Biochemist: The target is an Ada DNA repair metal-binding domain-containing protein from Actinomycetes: MVNPALYGVSTTRIFCRFGCPSRPPKPENVIYFLSSSEAVLQGFRPCKRCRPDQAKSPTEAFAEFVCHQLSEMGRADPSRRIDDHAIQLGLSRRQLERIVRASRGQSPRVFIQSACQEVL

The starting nanobody, numbered sequentially along its chain, is: QVQLQESGGGLVQPGGSLRLSCAASGFTFSNYYMSWVRQAPGEGREWVSFITDNGSIRYYADSVKGRFTIARDNVKNTLYLLMDSLKSDDTAVYYCAKYNSGRHRGFDNYWGQGTQVTVSS

The predicted pose of the binder on its target:
């Protein structure tokens, strides 16, 4: 009841996480699974875009990586502006704000301040 | 010294395809996460795609999902971006980016010189 729901597309035999960035299937082609193992046993393969067979989705993996990079850059240069951090990560300011807020519930500035205090 | 050399850009019509390459040297390529980033004329940088060191995780900006594919060859030390169904909005200089681990001096990430992609009818 608390595990994320998985769904399979009966026409392609691919299973996904909810929120997969791939084209959404028609409702009549959807089958629900409790686990990756169940889906595989029923002959479904994991989607390469959302990787429901892995503990972290590509979205979560990228966000975690960005936050780690941001904390390390903030420690190395505490006076650097957020726009410059975004440039170093190859992100627009808006992309950086969205990623950090979705992942940590904080602005990038607040996140860096917290990360720098934890080192003490 | 870290070097990243992008190539494969050019002029293409809408709906066309291109394959970009980024040749890497001066570091152990297989140990690093990489991205493609683009910059259109008069615009800021826009992140395009990301790939982990072994290629197990690949992630794309919404503007390119379903049309672009990131790949890497850790034997040839080369990063790729396969671009299909190109649109005029894809016109930009494309850069590959190497991310640092964060524990080394010179914490800033590295960029190539870029390759121009122009999509016009």
């Amino acid at each position: 009841m608390v595990n994320p729901a998985l769904y399979g597309v009966s026409t392609t035999r691919i299973f996904c996480r909810f929120g997969c960035p791939s084209r959404p299937p028609k409702p009549e082609n959807v089958i629900y699974f409790l686990s990756s193992s169940e889906a595989v046993l029923q002959g479904f393969r994991p989607c390469k875009r959302c990787r429901p067979d892995q503990a972290k989705s590509p979205t979560e993996a990228f966000a975690e990586f960005v936050c780690h990079q941001l904390s390390e850059m903030g420690r190395a240069d505490p006076s650097r502006r957020i726009d410059d951090h975004a440039i170093q990560l190859g992100l627009s300011r808006r992309q950086l704000e969205r990623i950090v807020r979705a992942s940590r519930g904080q602005s990038p500035r607040v996140f860096i301040q917290s990360a720098c205090q934890e080192v003490l | 010294q870290v070097q990243l050399q992008e190539s494969g850009g050019g002029l293409v019509q809408p709906g066309g395809s291109l394959r970009l390459s980024c040749a890497a040297s001066g570091f152990t390529f297989s140990n690093y996460y990489m991205s493609w980033v683009r910059q259109a004329p008069g615009e800021g940088r826009e992140w395009v795609s990301f790939i982990t060191d072994n290629g197990s995780i690949r992630y794309y900006a919404d503007s390119v999902k379903g049309r672009f594919t990131i790949a890497r060859d850790n034997v040839k030390n080369t990063l790729y971006l396969l671009m299909d169904s190109l649109k005029s909005d894809d016109t930009a200089v494309y850069y590959c980016a190497k991310y640092n681990s964060g524990r080394h001096r010179g914490f800033d990430n590295y960029w190539g010189q870029g390759t121009q992609v122009t999509v016009s009818s």

All structures and binding outcomes here are computational predictions, not measurements.

What does N109Y do in the nanobody's CDR3?

Structural biologist: Asn109 makes backbone-mediated hydrogen bonds with target Gln88. Predicted affinity decreases with tyrosine, so the parent sequence stays. No reliable pose emerges, but the ring may be too bulky to preserve those bonds.

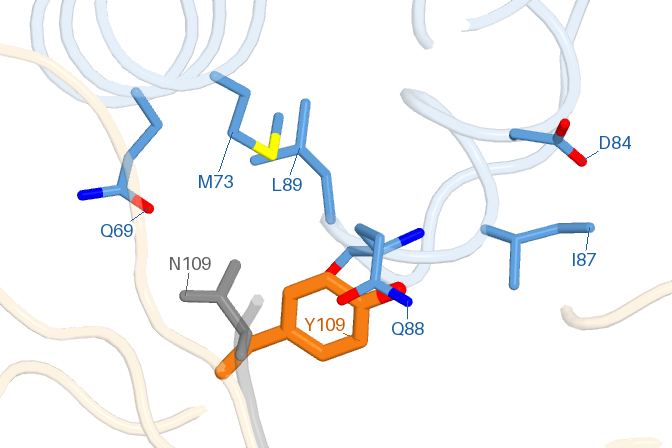
N109Y near target Gln69 and Gln88, with the old side chain gray, the new one orange and target residues blue. The close-ups each come from a single predicted structure, whose polar contacts are dashed; the description keeps to bonds found in a majority of the models.

Biochemist: What about F50D, in CDR2?

Structural biologist: Phe50 rests against target Phe62 and Phe65. The replacement is predicted to be deleterious. The candidate cannot be placed with confidence, though burying a charge against two aromatic rings is probably costly.

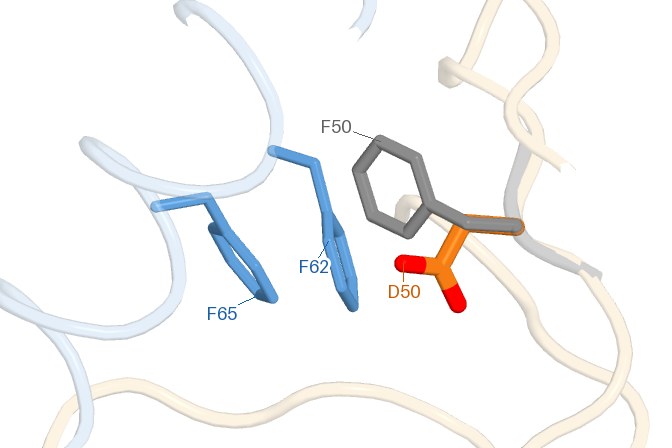
F50D beside target Phe62 and Phe65.

Biochemist: And adding a hydroxyl in CDR3, with F107Y?

Structural biologist: Phe107 lies against target Met73. The change is predicted to be neutral and is not kept. In a shifted pose, tyrosine only grazes target Glu72, Met73 and Ala76, while binder Tyr33 gains contact with target Asn3, perhaps compensating.

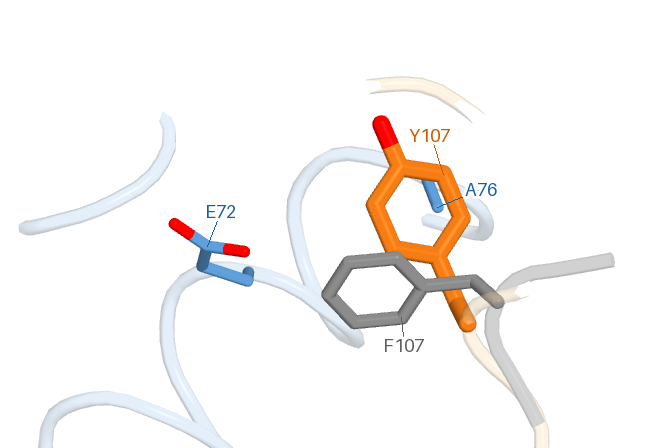
F107Y near target Glu72 and Ala76.

Biochemist: How does I57E fare?

Structural biologist: Ile57, in CDR2, covers target Pro58 and Ala61. Predicted affinity falls, and isoleucine stays. There is no dependable pose, but glutamate seems a poor partner for that small nonpolar patch.

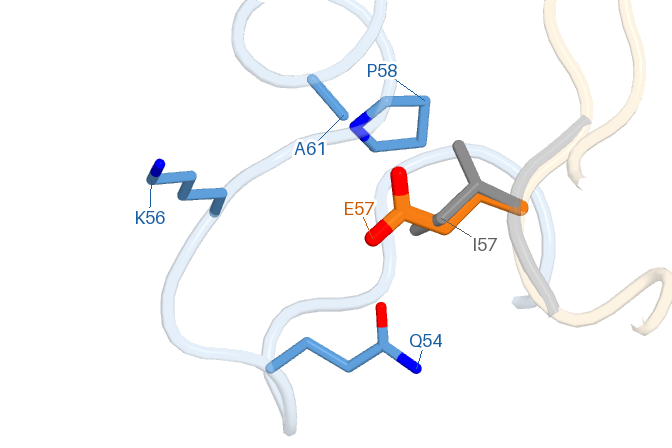
I57E near target Lys56, Pro58 and Ala61.

Biochemist: What if Y59F removes a hydroxyl nearby?

Structural biologist: Tyr59 contacts target Pro58, Thr59 and Phe62. Phenylalanine is predicted to be deleterious. Without a trustworthy pose, I can only suggest that this position prefers some polarity.

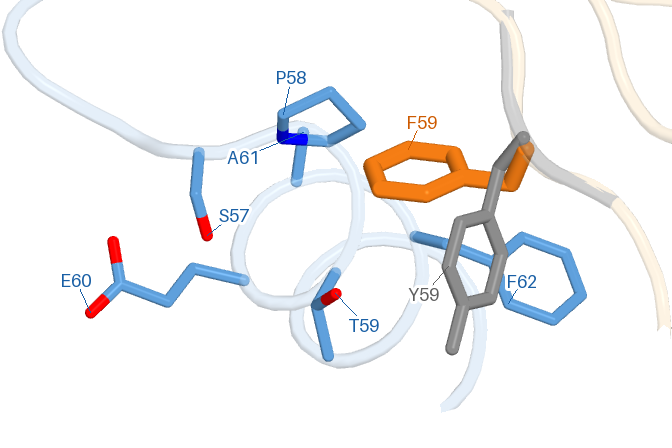
Y59F beside target Pro58, Thr59 and Phe62.

Biochemist: And R58P, between those two positions?

Structural biologist: Binder Arg58 only brushes target Pro58. Predicted affinity decreases, with no convincing pose. That marginal contact does not explain the loss; proline might distort the backbone carrying both neighbors.

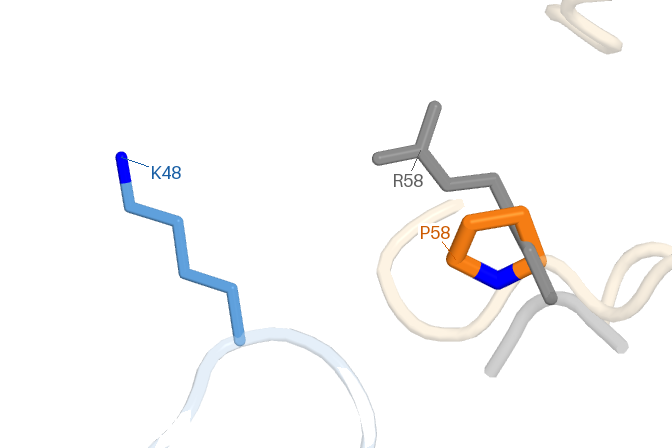
R58P with target Lys48.

Biochemist: What happens when G102L adds a side chain in CDR3?

Structural biologist: Gly102 makes only glancing contact with target Glu72. The replacement is predicted to be beneficial, and this candidate becomes the parent sequence. The pose shifts, and leucine settles against target Glu64 and His68. Binder His104 gains a backbone hydrogen bond to target His68, and binder Arg105 forms a salt bridge with target Glu72, although it also approaches the target's like-charged Arg75. The gain probably reflects both added packing and a repositioned loop.

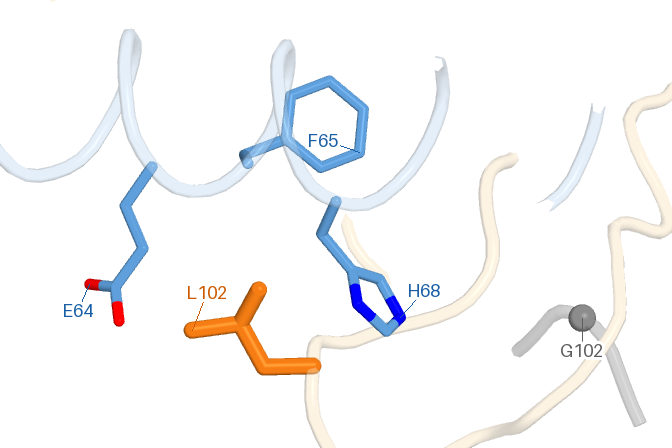
G102L beside target Glu64, Phe65 and His68.

Biochemist: On that background, what does F50Y do?

Structural biologist: Phe50 still meets target Phe62 and Phe65. Predicted affinity decreases sharply, so the candidate is set aside. Its pose is uncertain, but the hydroxyl may land in a nonpolar spot without a hydrogen-bond partner.

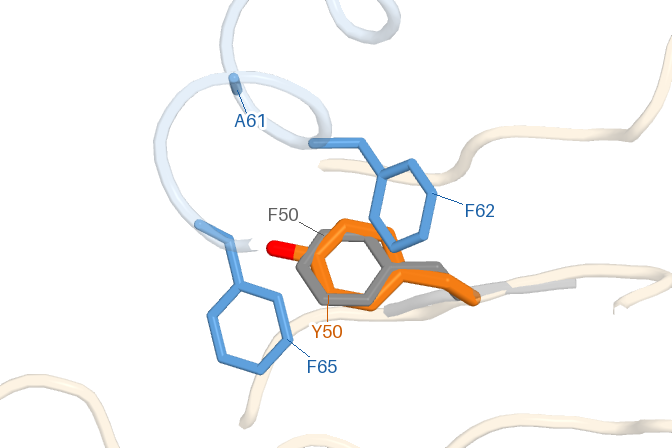
F50Y beside target Ala61, Phe62 and Phe65.

Biochemist: And F50W?

Structural biologist: Phe50 starts from the same two aromatic contacts. With tryptophan, predicted affinity increases, and the replacement joins the parent sequence. Trp50 keeps both contacts and also reaches target Ala61, so its broader, mostly nonpolar ring likely covers the helix more fully.

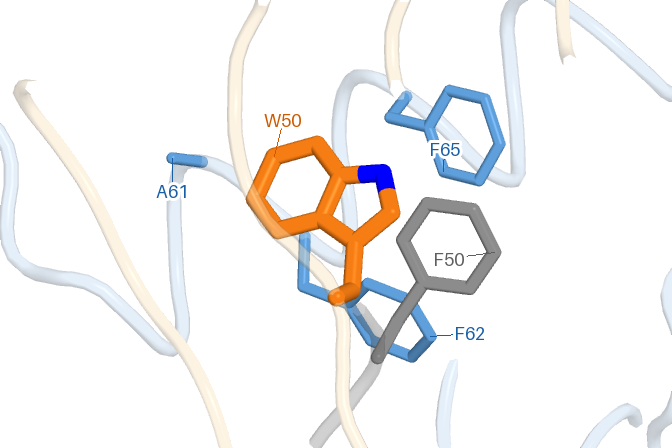
F50W beside target Ala61, Phe62 and Phe65.

Biochemist: How does W50V compare?

Structural biologist: Trp50 spans target Ala61, Phe62 and Phe65. Valine is predicted to be strongly deleterious, so tryptophan stays. No clear binding arrangement emerges; valine is hydrophobic but presumably too short to span the patch.

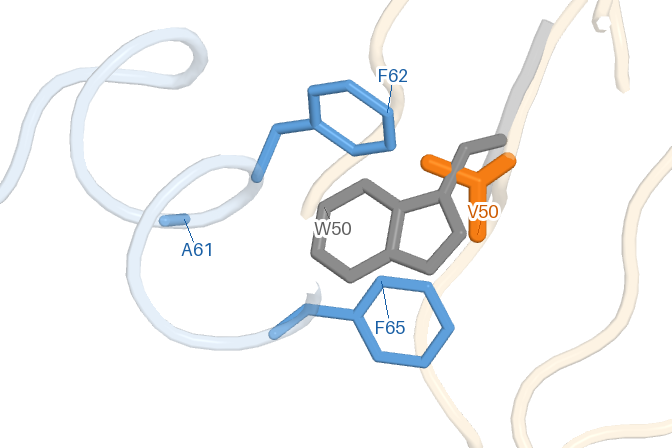
W50V beside target Ala61, Phe62 and Phe65.

Biochemist: What about R103K, in CDR3?

Structural biologist: Arg103 leans on target Asn3 and Phe18. Predicted affinity is essentially unchanged, and arginine remains. Lysine keeps the Phe18 contact and hydrogen-bonds to target Asn3 and the backbone of target Pro4, while binder Asn31 loses its bond to Asn3. These changes may cancel out.

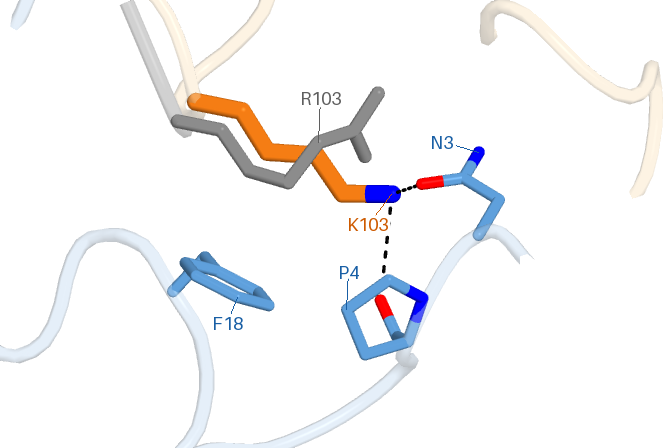
R103K near target Asn3, Pro4 and Phe18.

Biochemist: And next door, L102Q?

Structural biologist: Leu102 now touches target Phe18, Glu64 and His68. The replacement is predicted to be neutral, leaving leucine in place. Glutamine lies against target Phe18, Gly19, Phe65 and His68, suggesting that filling this space matters more than being strictly hydrophobic.

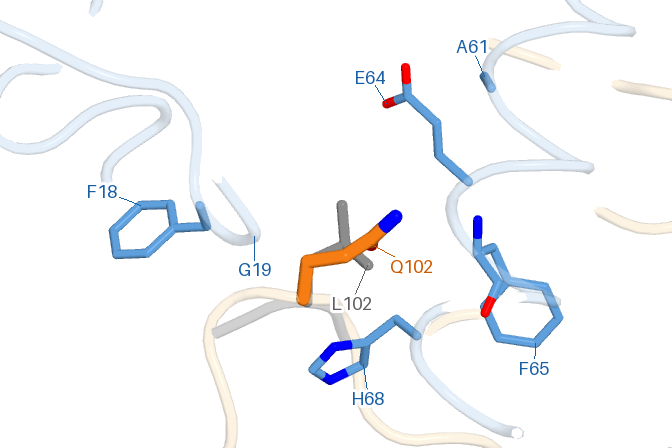
L102Q among target Phe18, Gly19, Glu64, Phe65 and His68.

Biochemist: What does Y99I do, earlier in that loop?

Structural biologist: Tyr99 contacts target Phe65 and Leu89 and hydrogen-bonds to the Leu89 backbone. Predicted affinity drops steeply, so tyrosine is retained. The candidate adopts a different pose, with isoleucine touching only Phe65. Lost reach and the lost hydrogen bond could both contribute.

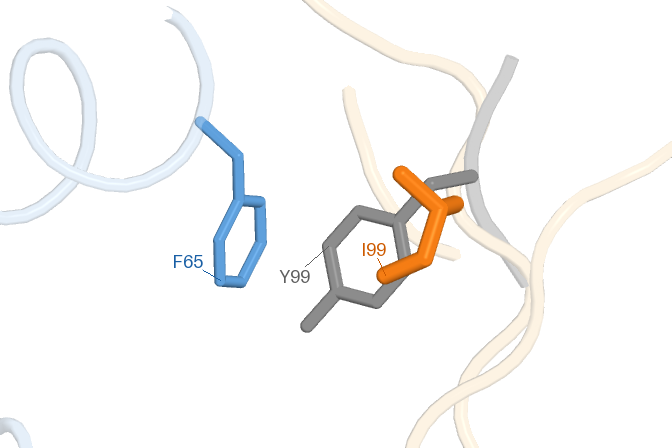
Y99I beside target Phe65.

Biochemist: How about S30Q, in CDR1?

Structural biologist: Ser30 just skims target Asn3. Predicted affinity holds level, and the parent sequence is unchanged. Glutamine finds no consistent target contact, probably because it sits at the rim of the interface.

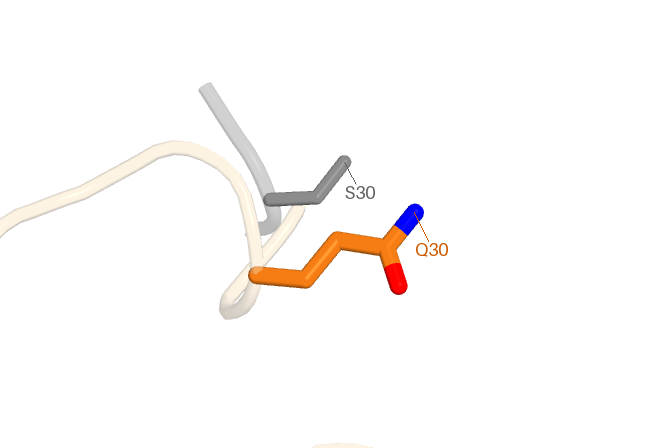
S30Q, with no target residue close enough to be drawn.

Biochemist: Back in CDR2, what comes of Y59S?

Structural biologist: Tyr59 sits against target Pro58, Thr59 and Phe62. Serine is predicted to be beneficial and is carried forward. It still touches Pro58 and Phe62, and binder framework residue Arg45 gains a backbone-to-backbone hydrogen bond with target Ser92. A small polar side chain may let the framework settle closer.

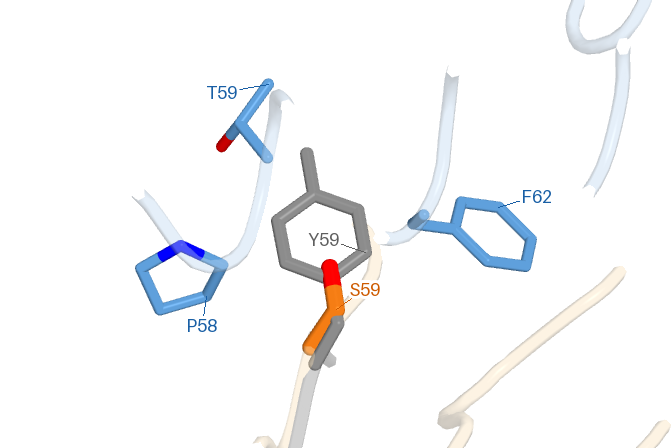
Y59S beside target Pro58, Thr59 and Phe62.

Biochemist: And serine in CDR3, with F107S?

Structural biologist: Phe107 rests on target Glu72 and Met73. This is predicted to be neutral and is not adopted. Serine makes no lasting contact, but binder Asn31 and Ser101 now touch target Val2, and binder Leu102 gains a backbone hydrogen bond to target Asn3. Meanwhile binder Arg103 loses its packing against Asn3, and binder Asn109 its hydrogen bond to target Gln69. The gains seem to offset the losses.

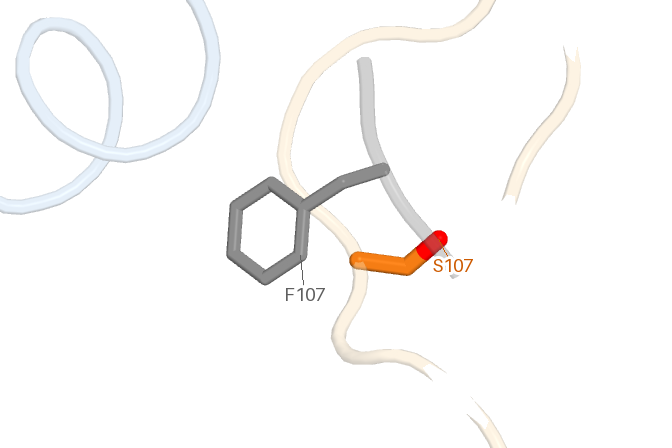
F107S, with no target residue near enough to be shown.

Biochemist: What is the effect of S59F?

Structural biologist: Ser59 touches target Pro58 and Phe62. Predicted affinity decreases, so serine stays. Phenylalanine adds contact with target Thr59, but the bond between binder Arg45 and target Ser92 disappears. Since phenylalanine also trails tyrosine here, both bulk and lack of a hydroxyl may count against it.

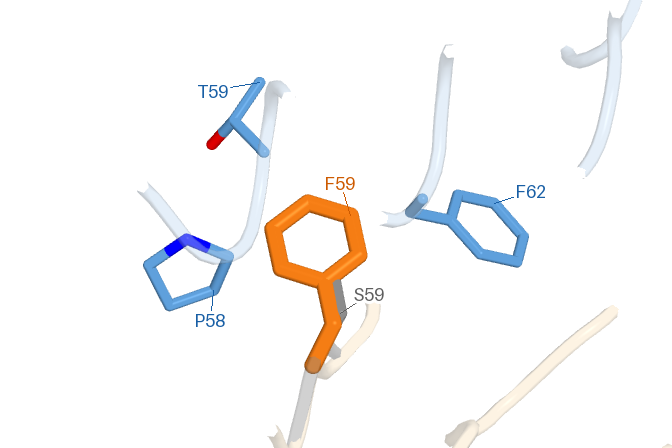
S59F beside target Pro58, Thr59 and Phe62.

Biochemist: And W50M?

Structural biologist: Trp50 covers target Ala61, Phe62 and Phe65. Methionine brings a large decrease in predicted affinity and is not kept. It reaches both phenylalanines but not Ala61. Elsewhere, binder Asp53 loses a hydrogen bond to target Asn3, while binder Phe107 gains contact with target Gln88. A flexible chain probably cannot substitute for a broad, flat ring.

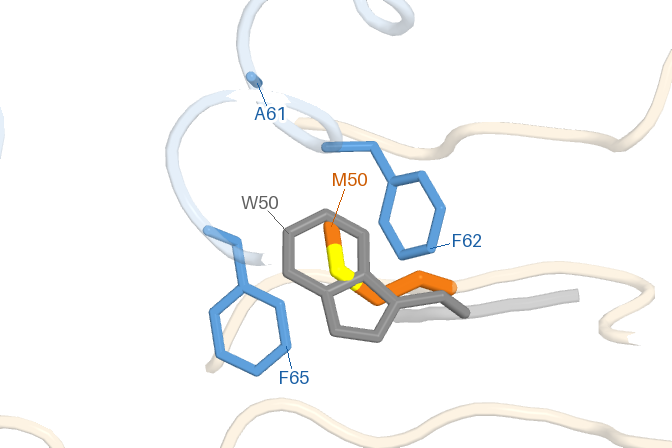
W50M beside target Ala61, Phe62 and Phe65.

Biochemist: Which candidate ranks highest overall?

Structural biologist: The one combining G102L, F50W and Y59S. Its predicted affinity is far above that of the starting nanobody, with moderate confidence in the modelled interface. Its sequence is: QVQLQESGGGLVQPGGSLRLSCAASGFTFSNYYMSWVRQAPGEGREWVSWITDNGSIRSYADSVKGRFTIARDNVKNTLYLLMDSLKSDDTAVYYCAKYNSLRHRGFDNYWGQGTQVTVSS

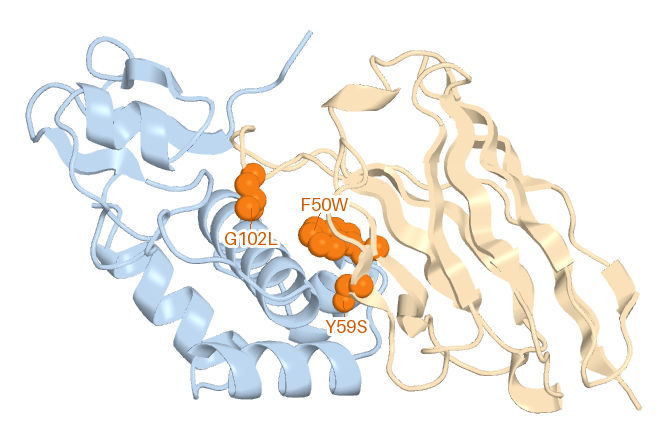
The whole final complex, with the target pale blue, the binder pale orange and side chains that differ from the start as orange spheres.

Biochemist: So what does this target want from a binder?

Structural biologist: The predictions favor nonpolar coverage of the target helix bearing Pro58, Ala61, Phe62 and Phe65. On the binder, that means tryptophan at 50, a hydrophobic residue such as isoleucine at 57, and tyrosine at 99, which also bonds to the backbone of target Leu89. They favor small, polar serine at binder position 59, leucine or glutamine filling the space at 102, and asparagine for hydrogen bonding at 109.

The binder's Tyr33 also meets target Phe65, and its framework residues Val37, Arg45, Trp47 and Trp111 line the target stretch from Leu89 to Gln95, though no candidate tests them. Binder positions 30, 103 and 107 tolerate the replacements tried.

In the binder, the predictions argue against acidic residues at 50 or 57, tyrosine, valine or methionine at 50, proline at 58, phenylalanine at 59, isoleucine at 99 and tyrosine at 109.